The target was an endoribonuclease L-PSP from Actinomycetes.

Target sequence: MAGGSVFVKEIVRVPGLEETAEFGYSQCVRAGPLVFIAGQCGLNERHEVVSSDFLEQARTALDRVHAAVRAAGGTLGDIVAMTVFLTDTSLGRIFTALRREYFGGDFPASALIGVHSLMPTGAMIEIQAIAVLGASGQPNPTGGPNDCGRRGFRP

Starting minibinder sequence: MSERSPEAEALEREFEAIARELGAGPLEIAIFREIMEMPPISDEERRSDIAQLYELLRRRRAAR

This is the structural model for those sequences.
Amino acid sequence: MAGGSVFVKEIVRVPGLEETAEFGYSQCVRAGPLVFIAGQCGLNERHEVVSSDFLEQARTALDRVHAAVRAAGGTLGDIVAMTVFLTDTSLGRIFTALRREYFGGDFPASALIGVHSLMPTGAMIEIQAIAVLGASGQPNPTGGPNDCGRRGFRP
Amino acid sequence: MSERSPEAEALEREFEAIARELGAGPLEIAIFREIMEMPPISDEERRSDIAQLYELLRRRRAAR
Repeated sequence: MAGGSVFVKEIVRVPGLEETAEFGYSQCVRAGPLVFIAGQCGLNERHEVVSSDFLEQARTALDRVHAAVRAAGGTLGDIVAMTVFLTDTSLGRIFTALRREYFGGDFPASALIGVHSLMPTGAMIEIQAIAVLGASGQPNPTGGPNDCGRRGFRP
Repeated sequence: MSERSPEAEALEREFEAIARELGAGPLEIAIFREIMEMPPISDEERRSDIAQLYELLRRRRAAR
């Protein structure tokens, strides 16, 4: 196979998320352009469920997924697939509304799935995701000055 | 096309009053807007979504 490369599995350390190797998994794994993000619940810095409030848990779970894709060198728009586990599917459309606000458009492929319980005590939601670096069509953060049009051009 | 029905206008006025009473923040206001923009399965389903949002707000207030 000429010029083919084998994607090397890389464990991505995600700042702000707990280390998980002692539990037999990684928070984030990259293989070439593919990024696999472990299921994220709404956990605080002490790795406890942030509250009994569904929206606070869901927002926090999304923020943790976003942190993981950023650590892998991607953007929110690079998320192409999302599997969402809920302990109460009557909140599924509330989550959908939150996700529409969070992403703004170009949404990932998705499933919302009801489950009996999740591993963290009190967890109401868990989000597993897959990203493809560069999938949003946005350039990766570039080495050149790309913030504002400071060469005399301003909107 | 999403058109504003008299029922949608009534729900929006109701939400404004309840949001003020229960202390809805920017996130909950945005969630309400998304519920109103999402294609309804039925008027009953939209009311159910909004009722769930109200219940979440009530629980938050009671926990303070």

All structures and effects described here came from computation, and none was measured in the laboratory.

The first variant, Leu53Val in helix 3 of the binder, ranked worse than the starting design. Leucine had only grazed the target's Leu55 and Ile94, yet with valine the complex could not be modelled reliably. Such marginal contacts hardly explain the result, although valine is less suited to helices and may have unsettled the binder itself.

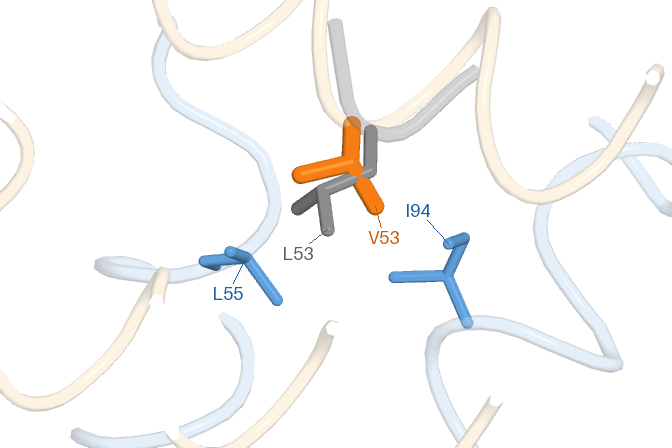
Leu53Val near the target's Leu55 and Ile94, with the old side chain in gray, the new one in orange and target residues in blue. Here and below, any dashes link polar atoms that lie close in one sampled model; some don't hold up in repeat predictions, and the text doesn't count them.

Leu56Ile, one turn further along helix 3, was predicted to be beneficial and was carried forward. Leucine had rested against the target's Phe54 and Leu55, whereas isoleucine retained only Leu55. Both side chains suit this hydrophobic surface, and the contacts do not reveal why isoleucine was preferred.

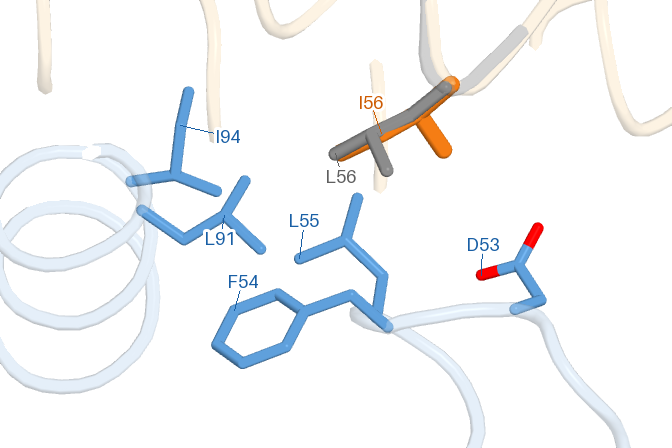
Leu56Ile with the target's Asp53, Phe54, Leu55, Leu91 and Ile94.

Met38Leu/Gln52Met ranked worse than the best design so far. In the loop after helix 2, the binder's Met38 had stretched across the target's Arg93, Thr96, Ala97 and Arg100, but the shorter leucine reached only Arg93. In helix 3, methionine added contact with the target's Leu91 while giving up the glutamine's hydrogen bond to Ser90. Either loss could have been responsible.

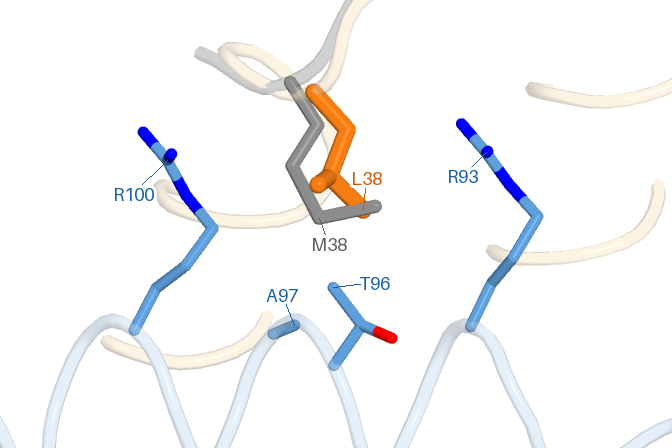
Met38Leu with the target's Arg93, Thr96, Ala97 and Arg100.

Leu53Gln was predicted to be strongly deleterious, and no dependable binding pose emerged. Glutamine is comfortable in helices but polar. Since leucine scarcely met the target, the results with both valine and glutamine suggested a role in the binder's own hydrophobic packing.

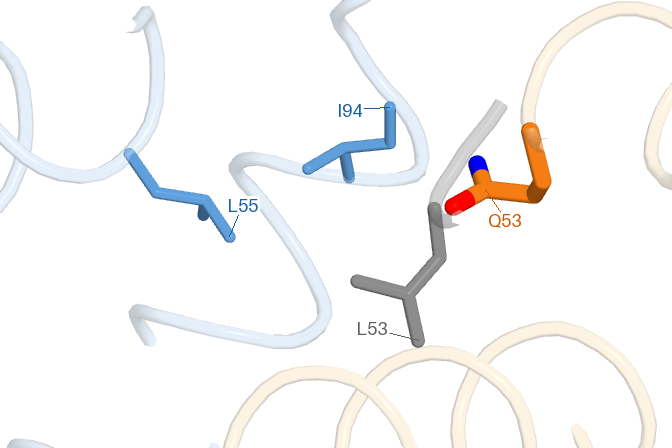
Leu53Gln near the target's Leu55 and Ile94.

With Glu34Leu, in helix 2, the design ranked worse. Leucine still lay against the target's Ala97, Arg100 and Glu101, and it removed the like-charge encounter with Glu101, but it could not keep the salt bridge to Arg100. Elsewhere, the binder's Leu27 gained contact with the target's Leu98, and Met38 lost contact with the target's Thr96. The salt bridge was apparently worth more than the relief from repulsion.

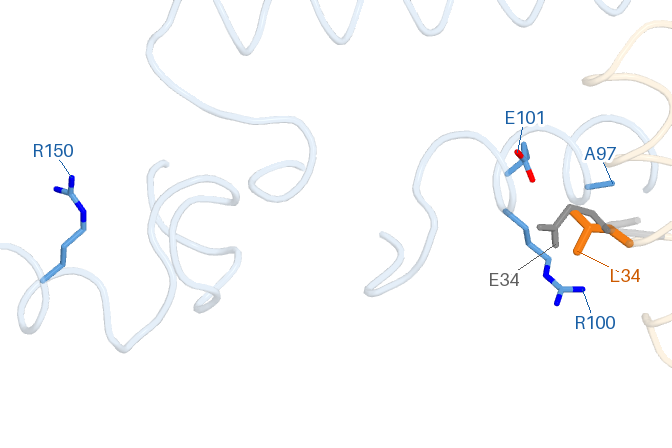
Glu34Leu with the target's Ala97, Arg100, Glu101 and Arg150.

The predicted effect of Gln52Arg was neutral, and it was not retained. Arginine preserved the hydrogen bond to the target's Ser90 and the contact with Ile94, and added both packing against Leu91 and a salt bridge to Asp88. The cost of desolvating and ordering a long, charged side chain may have offset these gains.

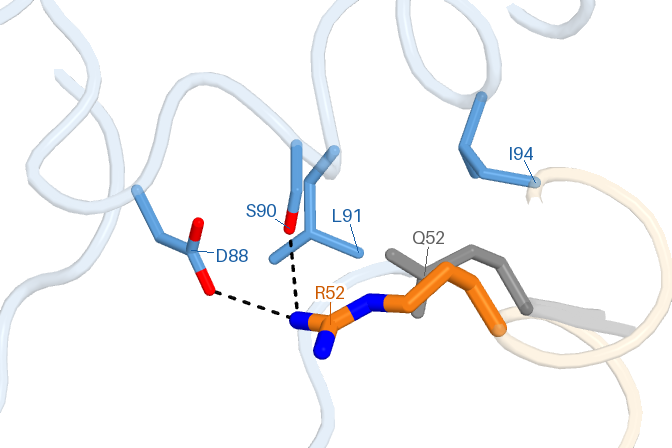
Gln52Arg with the target's Asp88, Ser90, Leu91 and Ile94.

Met38Asp was deleterious in the prediction. Aspartate formed a salt bridge to the target's Arg100 but surrendered all of the methionine's packing along the stretch from Arg93 to Arg100. A long nonpolar side chain seemed to serve this surface better than a short, charged one.

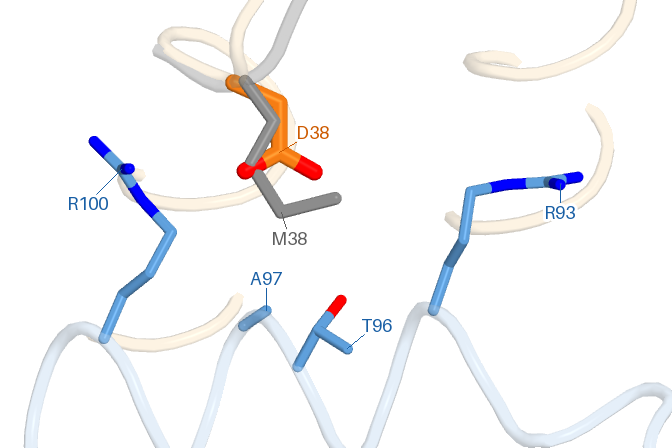
Met38Asp with the target's Arg93, Thr96, Ala97 and Arg100.

Ala8Glu/Ile18Val/Ile35Leu/Gln52Arg ranked better, and all four changes passed into the best design so far. Positions 8 and 18, in helix 1, had no lasting contact with the target before or after. In helix 2, Leu35 settled against the target's Ala97, which isoleucine had only brushed. Arg52 hydrogen-bonded to both the side chain and the backbone of the target's Ser90, and packed against Ser90 and Leu91 instead of Ile94. Because Gln52Arg alone had been neutral, the gain probably needed at least one of the other changes.

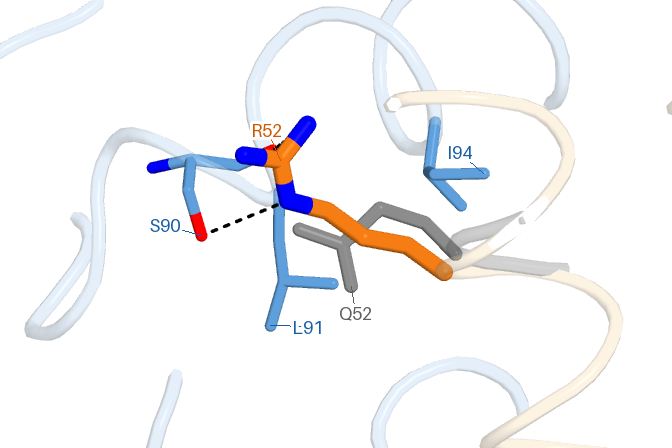
Gln52Arg with the target's Ser90, Leu91 and Ile94.

Glu34Phe/Leu35Phe/Ile41Trp/Arg60Gln ranked far worse. The three aromatic side chains all found the target: Phe34 at Thr96, Ala97 and Arg100, Phe35 at Arg93 and Ile94, and Trp41, in the loop, at Arg93. However, the salt bridge from position 34 to the target's Arg100 disappeared, and that from position 60, in helix 3, to the target's Asp53 became a hydrogen bond. The binder's Ile31 and Met38 also lost some packing. A new salt bridge from the binder's Glu45 to the target's Arg93 evidently did not compensate, though no single change could be blamed.

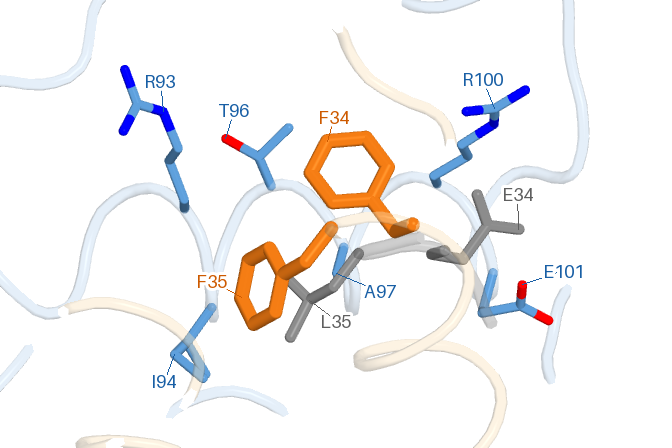
Glu34Phe and Leu35Phe with the target's Arg93, Ile94, Thr96, Ala97, Arg100 and Glu101.

A strongly deleterious effect was predicted for Asp49Tyr/Arg52His, both in helix 3. Tyrosine lay against the target's Arg93 but lacked the charge for the aspartate's salt bridge. Histidine stayed beside the target's Ser90 and Leu91 without the arginine's hydrogen bonds. Both positions thus kept their packing and lost their polar interactions, a plausible cause of the decline.

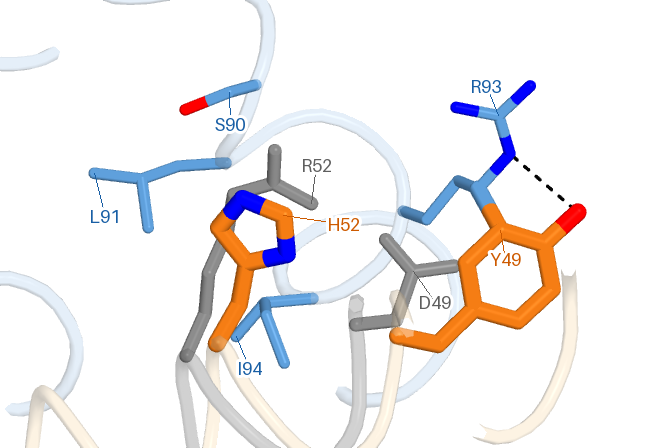
Asp49Tyr and Arg52His with the target's Ser90, Leu91, Arg93 and Ile94.

Glu34Thr/Pro39Lys/Asp49Glu/Arg60Lys also ranked far worse, with no reliable model of the complex. The binder's Glu34, Asp49 and Arg60 had formed salt bridges to the target's Arg100, Arg93 and Asp53, respectively, and the backbone of Pro39, in the loop, had hydrogen-bonded to Arg93. Threonine removed a charge, the changes at 49 and 60 altered the reach or shape of charged groups, and replacing proline probably loosened the loop. Their separate effects could not be resolved.

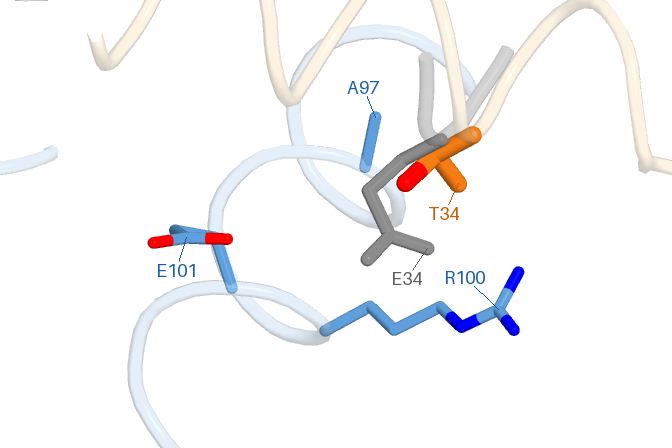
Glu34Thr with the target's Ala97, Arg100 and Glu101.

Ile31Met, in helix 2, was predicted to be highly deleterious. Methionine kept the isoleucine's contacts with the target's Leu55, Ala97 and Leu98 and even extended to Ile94, so lost contacts were not the explanation. The compact, branched isoleucine may simply have fitted this hydrophobic patch better than a flexible chain could.

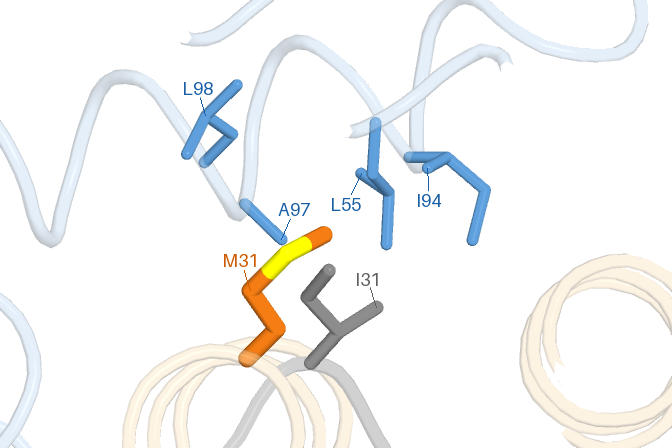
Ile31Met with the target's Leu55, Ile94, Ala97 and Leu98.

Asp49Glu on its own ranked worse. Glutamate carried the same charge and still touched the target's Arg93, but the salt bridge was gone, and the binder's Arg52 lost contact with the target's Leu91. One extra methylene group apparently put the carboxylate out of position.

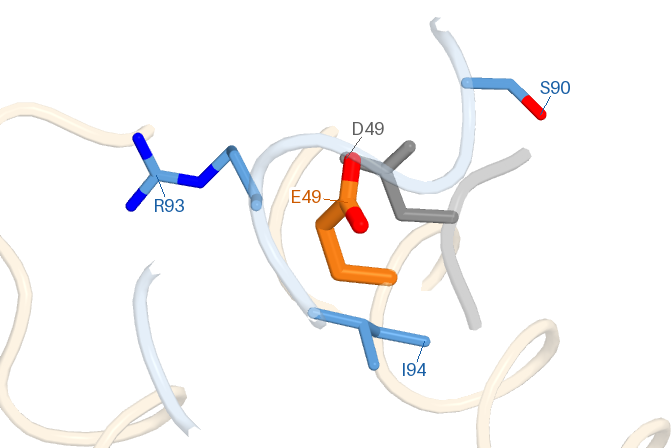
Asp49Glu with the target's Ser90, Arg93 and Ile94.

For Ile31Arg/Arg52Gln, the predicted effect was severely deleterious, and the binder could not be placed with confidence. Glutamine and arginine had earlier performed about equally at position 52, where both hydrogen-bonded to the target's Ser90. Suspicion therefore fell on Arg31, which brought a charge to a position that had faced the target's nonpolar Leu55, Ala97 and Leu98.

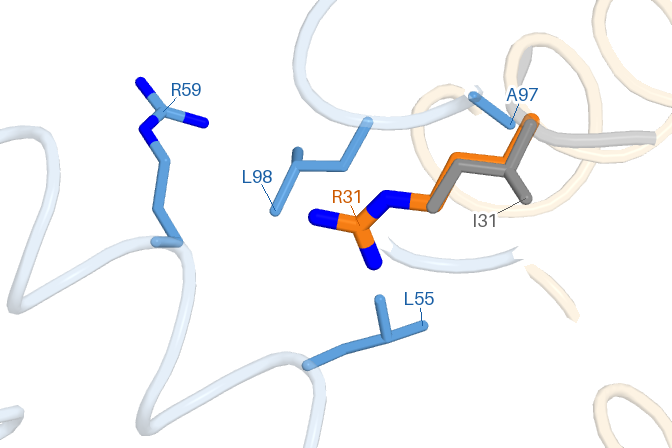
Ile31Arg, superimposed on the earlier design's pose, with the target's Leu55, Arg59, Ala97 and Leu98.

Ile29Arg/Pro40Gly was predicted to be beneficial, and this variant became the best design so far. Neither Arg29, in helix 2, nor Gly40, in the loop, held a persistent contact with the target, and of the old residues only the proline had skimmed it, at Arg93. The binder's Glu34, Leu35 and Ile56 gained contacts with the target's Glu101, Arg93 and Phe54, respectively. Meanwhile, Met38 withdrew from the target's Ala97 and Arg100, and Arg52 lost its hydrogen bond to the Ser90 backbone. The benefit seemed indirect, perhaps arising from a more flexible loop or a more polar binder surface.

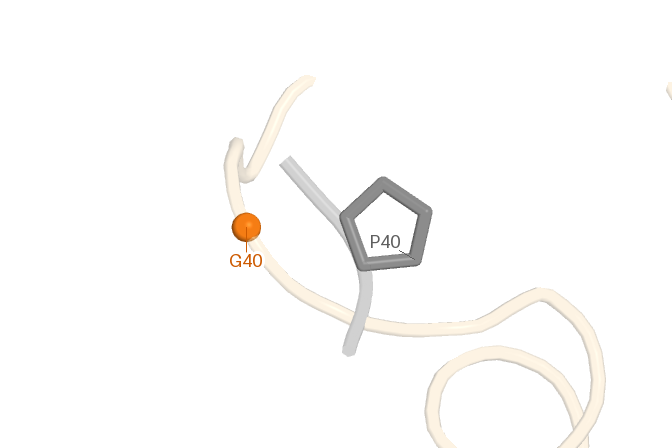
Pro40Gly, with the old binder superimposed on the new pose and no target residue near enough to be shown.

Ala30Glu/Asp49Leu ranked much worse. Glu30, in helix 2, touched the target's Glu101 as alanine had, but set one acidic side chain beside another. Leu49 remained against the target's Arg93 without a salt bridge, and the binder's Glu34, Leu35 and Glu45 each lost some packing. Both changes were electrostatically unpromising, and either may have contributed.

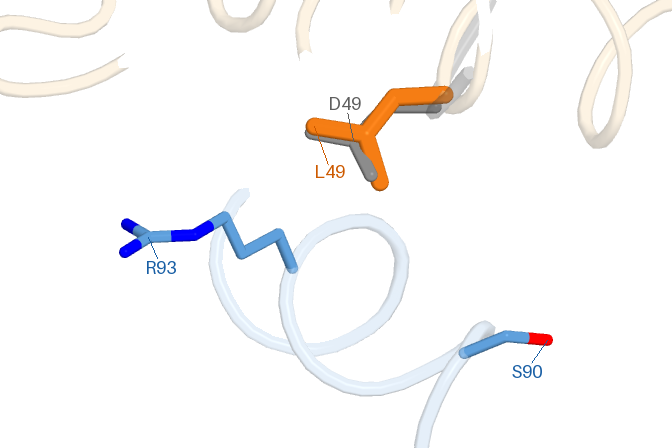
Asp49Leu with the target's Ser90 and Arg93.

Leu27Tyr, in helix 2, proved deleterious in the prediction. Tyrosine maintained contact with the target's Leu98 and also reached Arg59, but the binder's Glu34 and Leu35 parted from the target's Glu101 and Arg93, respectively. The bulky ring may have shifted the helix and disturbed packing further along it.

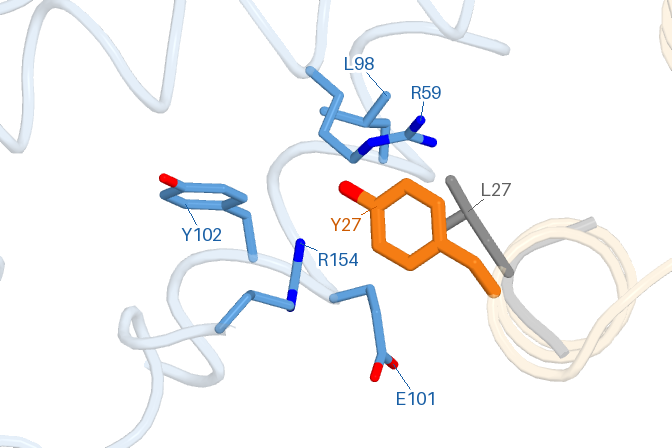
Leu27Tyr with the target's Arg59, Leu98, Glu101, Tyr102 and Arg154.

Arg52Asn ranked about level with the best design so far and was not adopted. Asparagine still met the target's Leu91 and hydrogen-bonded to the backbone of Ser90 in place of its side chain, while the binder's Leu35 lost contact with the target's Ala97. A hydrogen bond to Ser90 appeared to matter more here than length or charge.

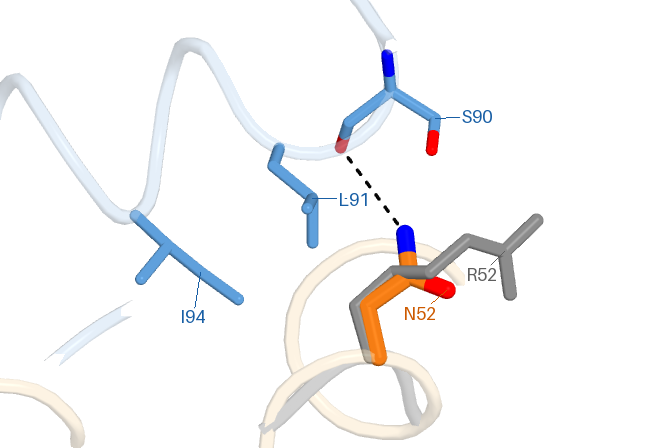
Arg52Asn with the target's Ser90, Leu91 and Ile94.

Ile31Thr/Met38Leu/Ile41Asp/Ile56Val was predicted to be strongly deleterious and yielded no trustworthy pose. The original residues had covered much of the target site: Ile31 at Leu55, Ala97 and Leu98, Met38 at Arg93 and Thr96, Ile41 at Arg93, and Ile56 at Phe54 and Leu55. Each replacement was shorter or more polar, so a combined loss of hydrophobic packing was a likely cause.

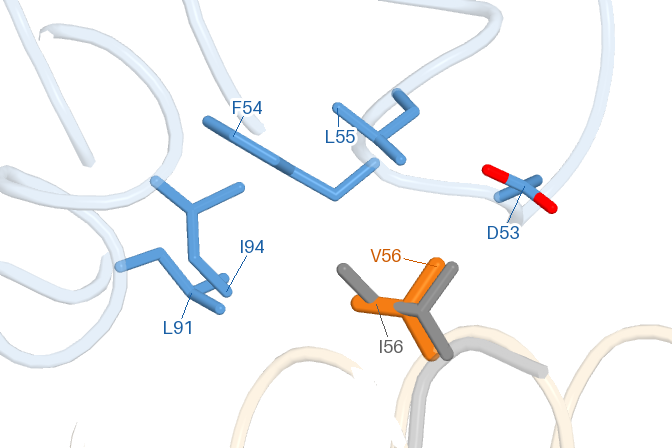
Ile56Val with the target's Asp53, Phe54, Leu55, Leu91 and Ile94.

The best design overall carried Ala8Glu/Ile18Val/Ile29Arg/Ile35Leu/Pro40Gly/Gln52Arg/Leu56Ile. It ranked far better than the starting design, and its interface was modelled with confidence.

Final minibinder sequence: MSERSPEEEALEREFEAVARELGAGPLERAIFRELMEMPGISDEERRSDIARLYEILRRRRAAR

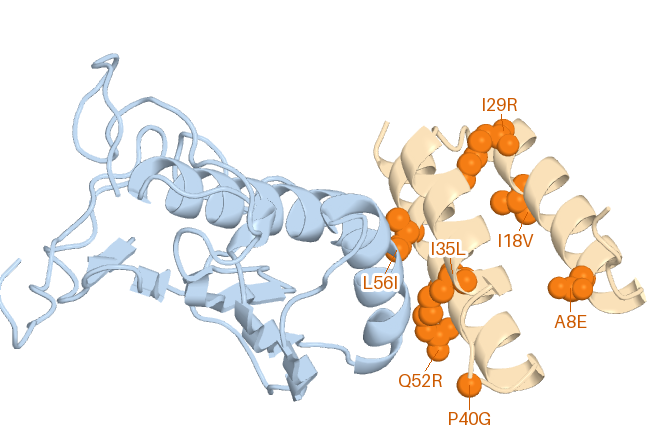
The final complex, with the target in pale blue, the binder in pale orange and the side chains that differed from the starting design as orange spheres.

For this target, the predictions favored closely fitting aliphatic side chains over the hydrophobic surface formed by Phe54, Leu55, Ala97 and Leu98. The binder supplied these with Ile31 and Ile56, supported by Leu27 and Leu35. A long nonpolar residue, the binder's Met38, suited the target's Arg93 and Thr96, and Leu53 was best left in place despite its slight contact.

Around this surface, the predictions favored complementary charges: the binder's Glu34 for the target's Arg100, Asp49 for Arg93, and Arg60 for Asp53, although position 60 was never changed alone. Position 52 was more permissive, with glutamine, arginine and asparagine each providing a hydrogen bond to the target's Ser90.

The changes to avoid, by these predictions, were replacing the binder's Ile31, removing the charge at position 34, lengthening or neutralizing Asp49, and shortening Met38. Every variant that introduced an aromatic residue at the interface ranked worse, and additional contacts alone were no guarantee of improvement.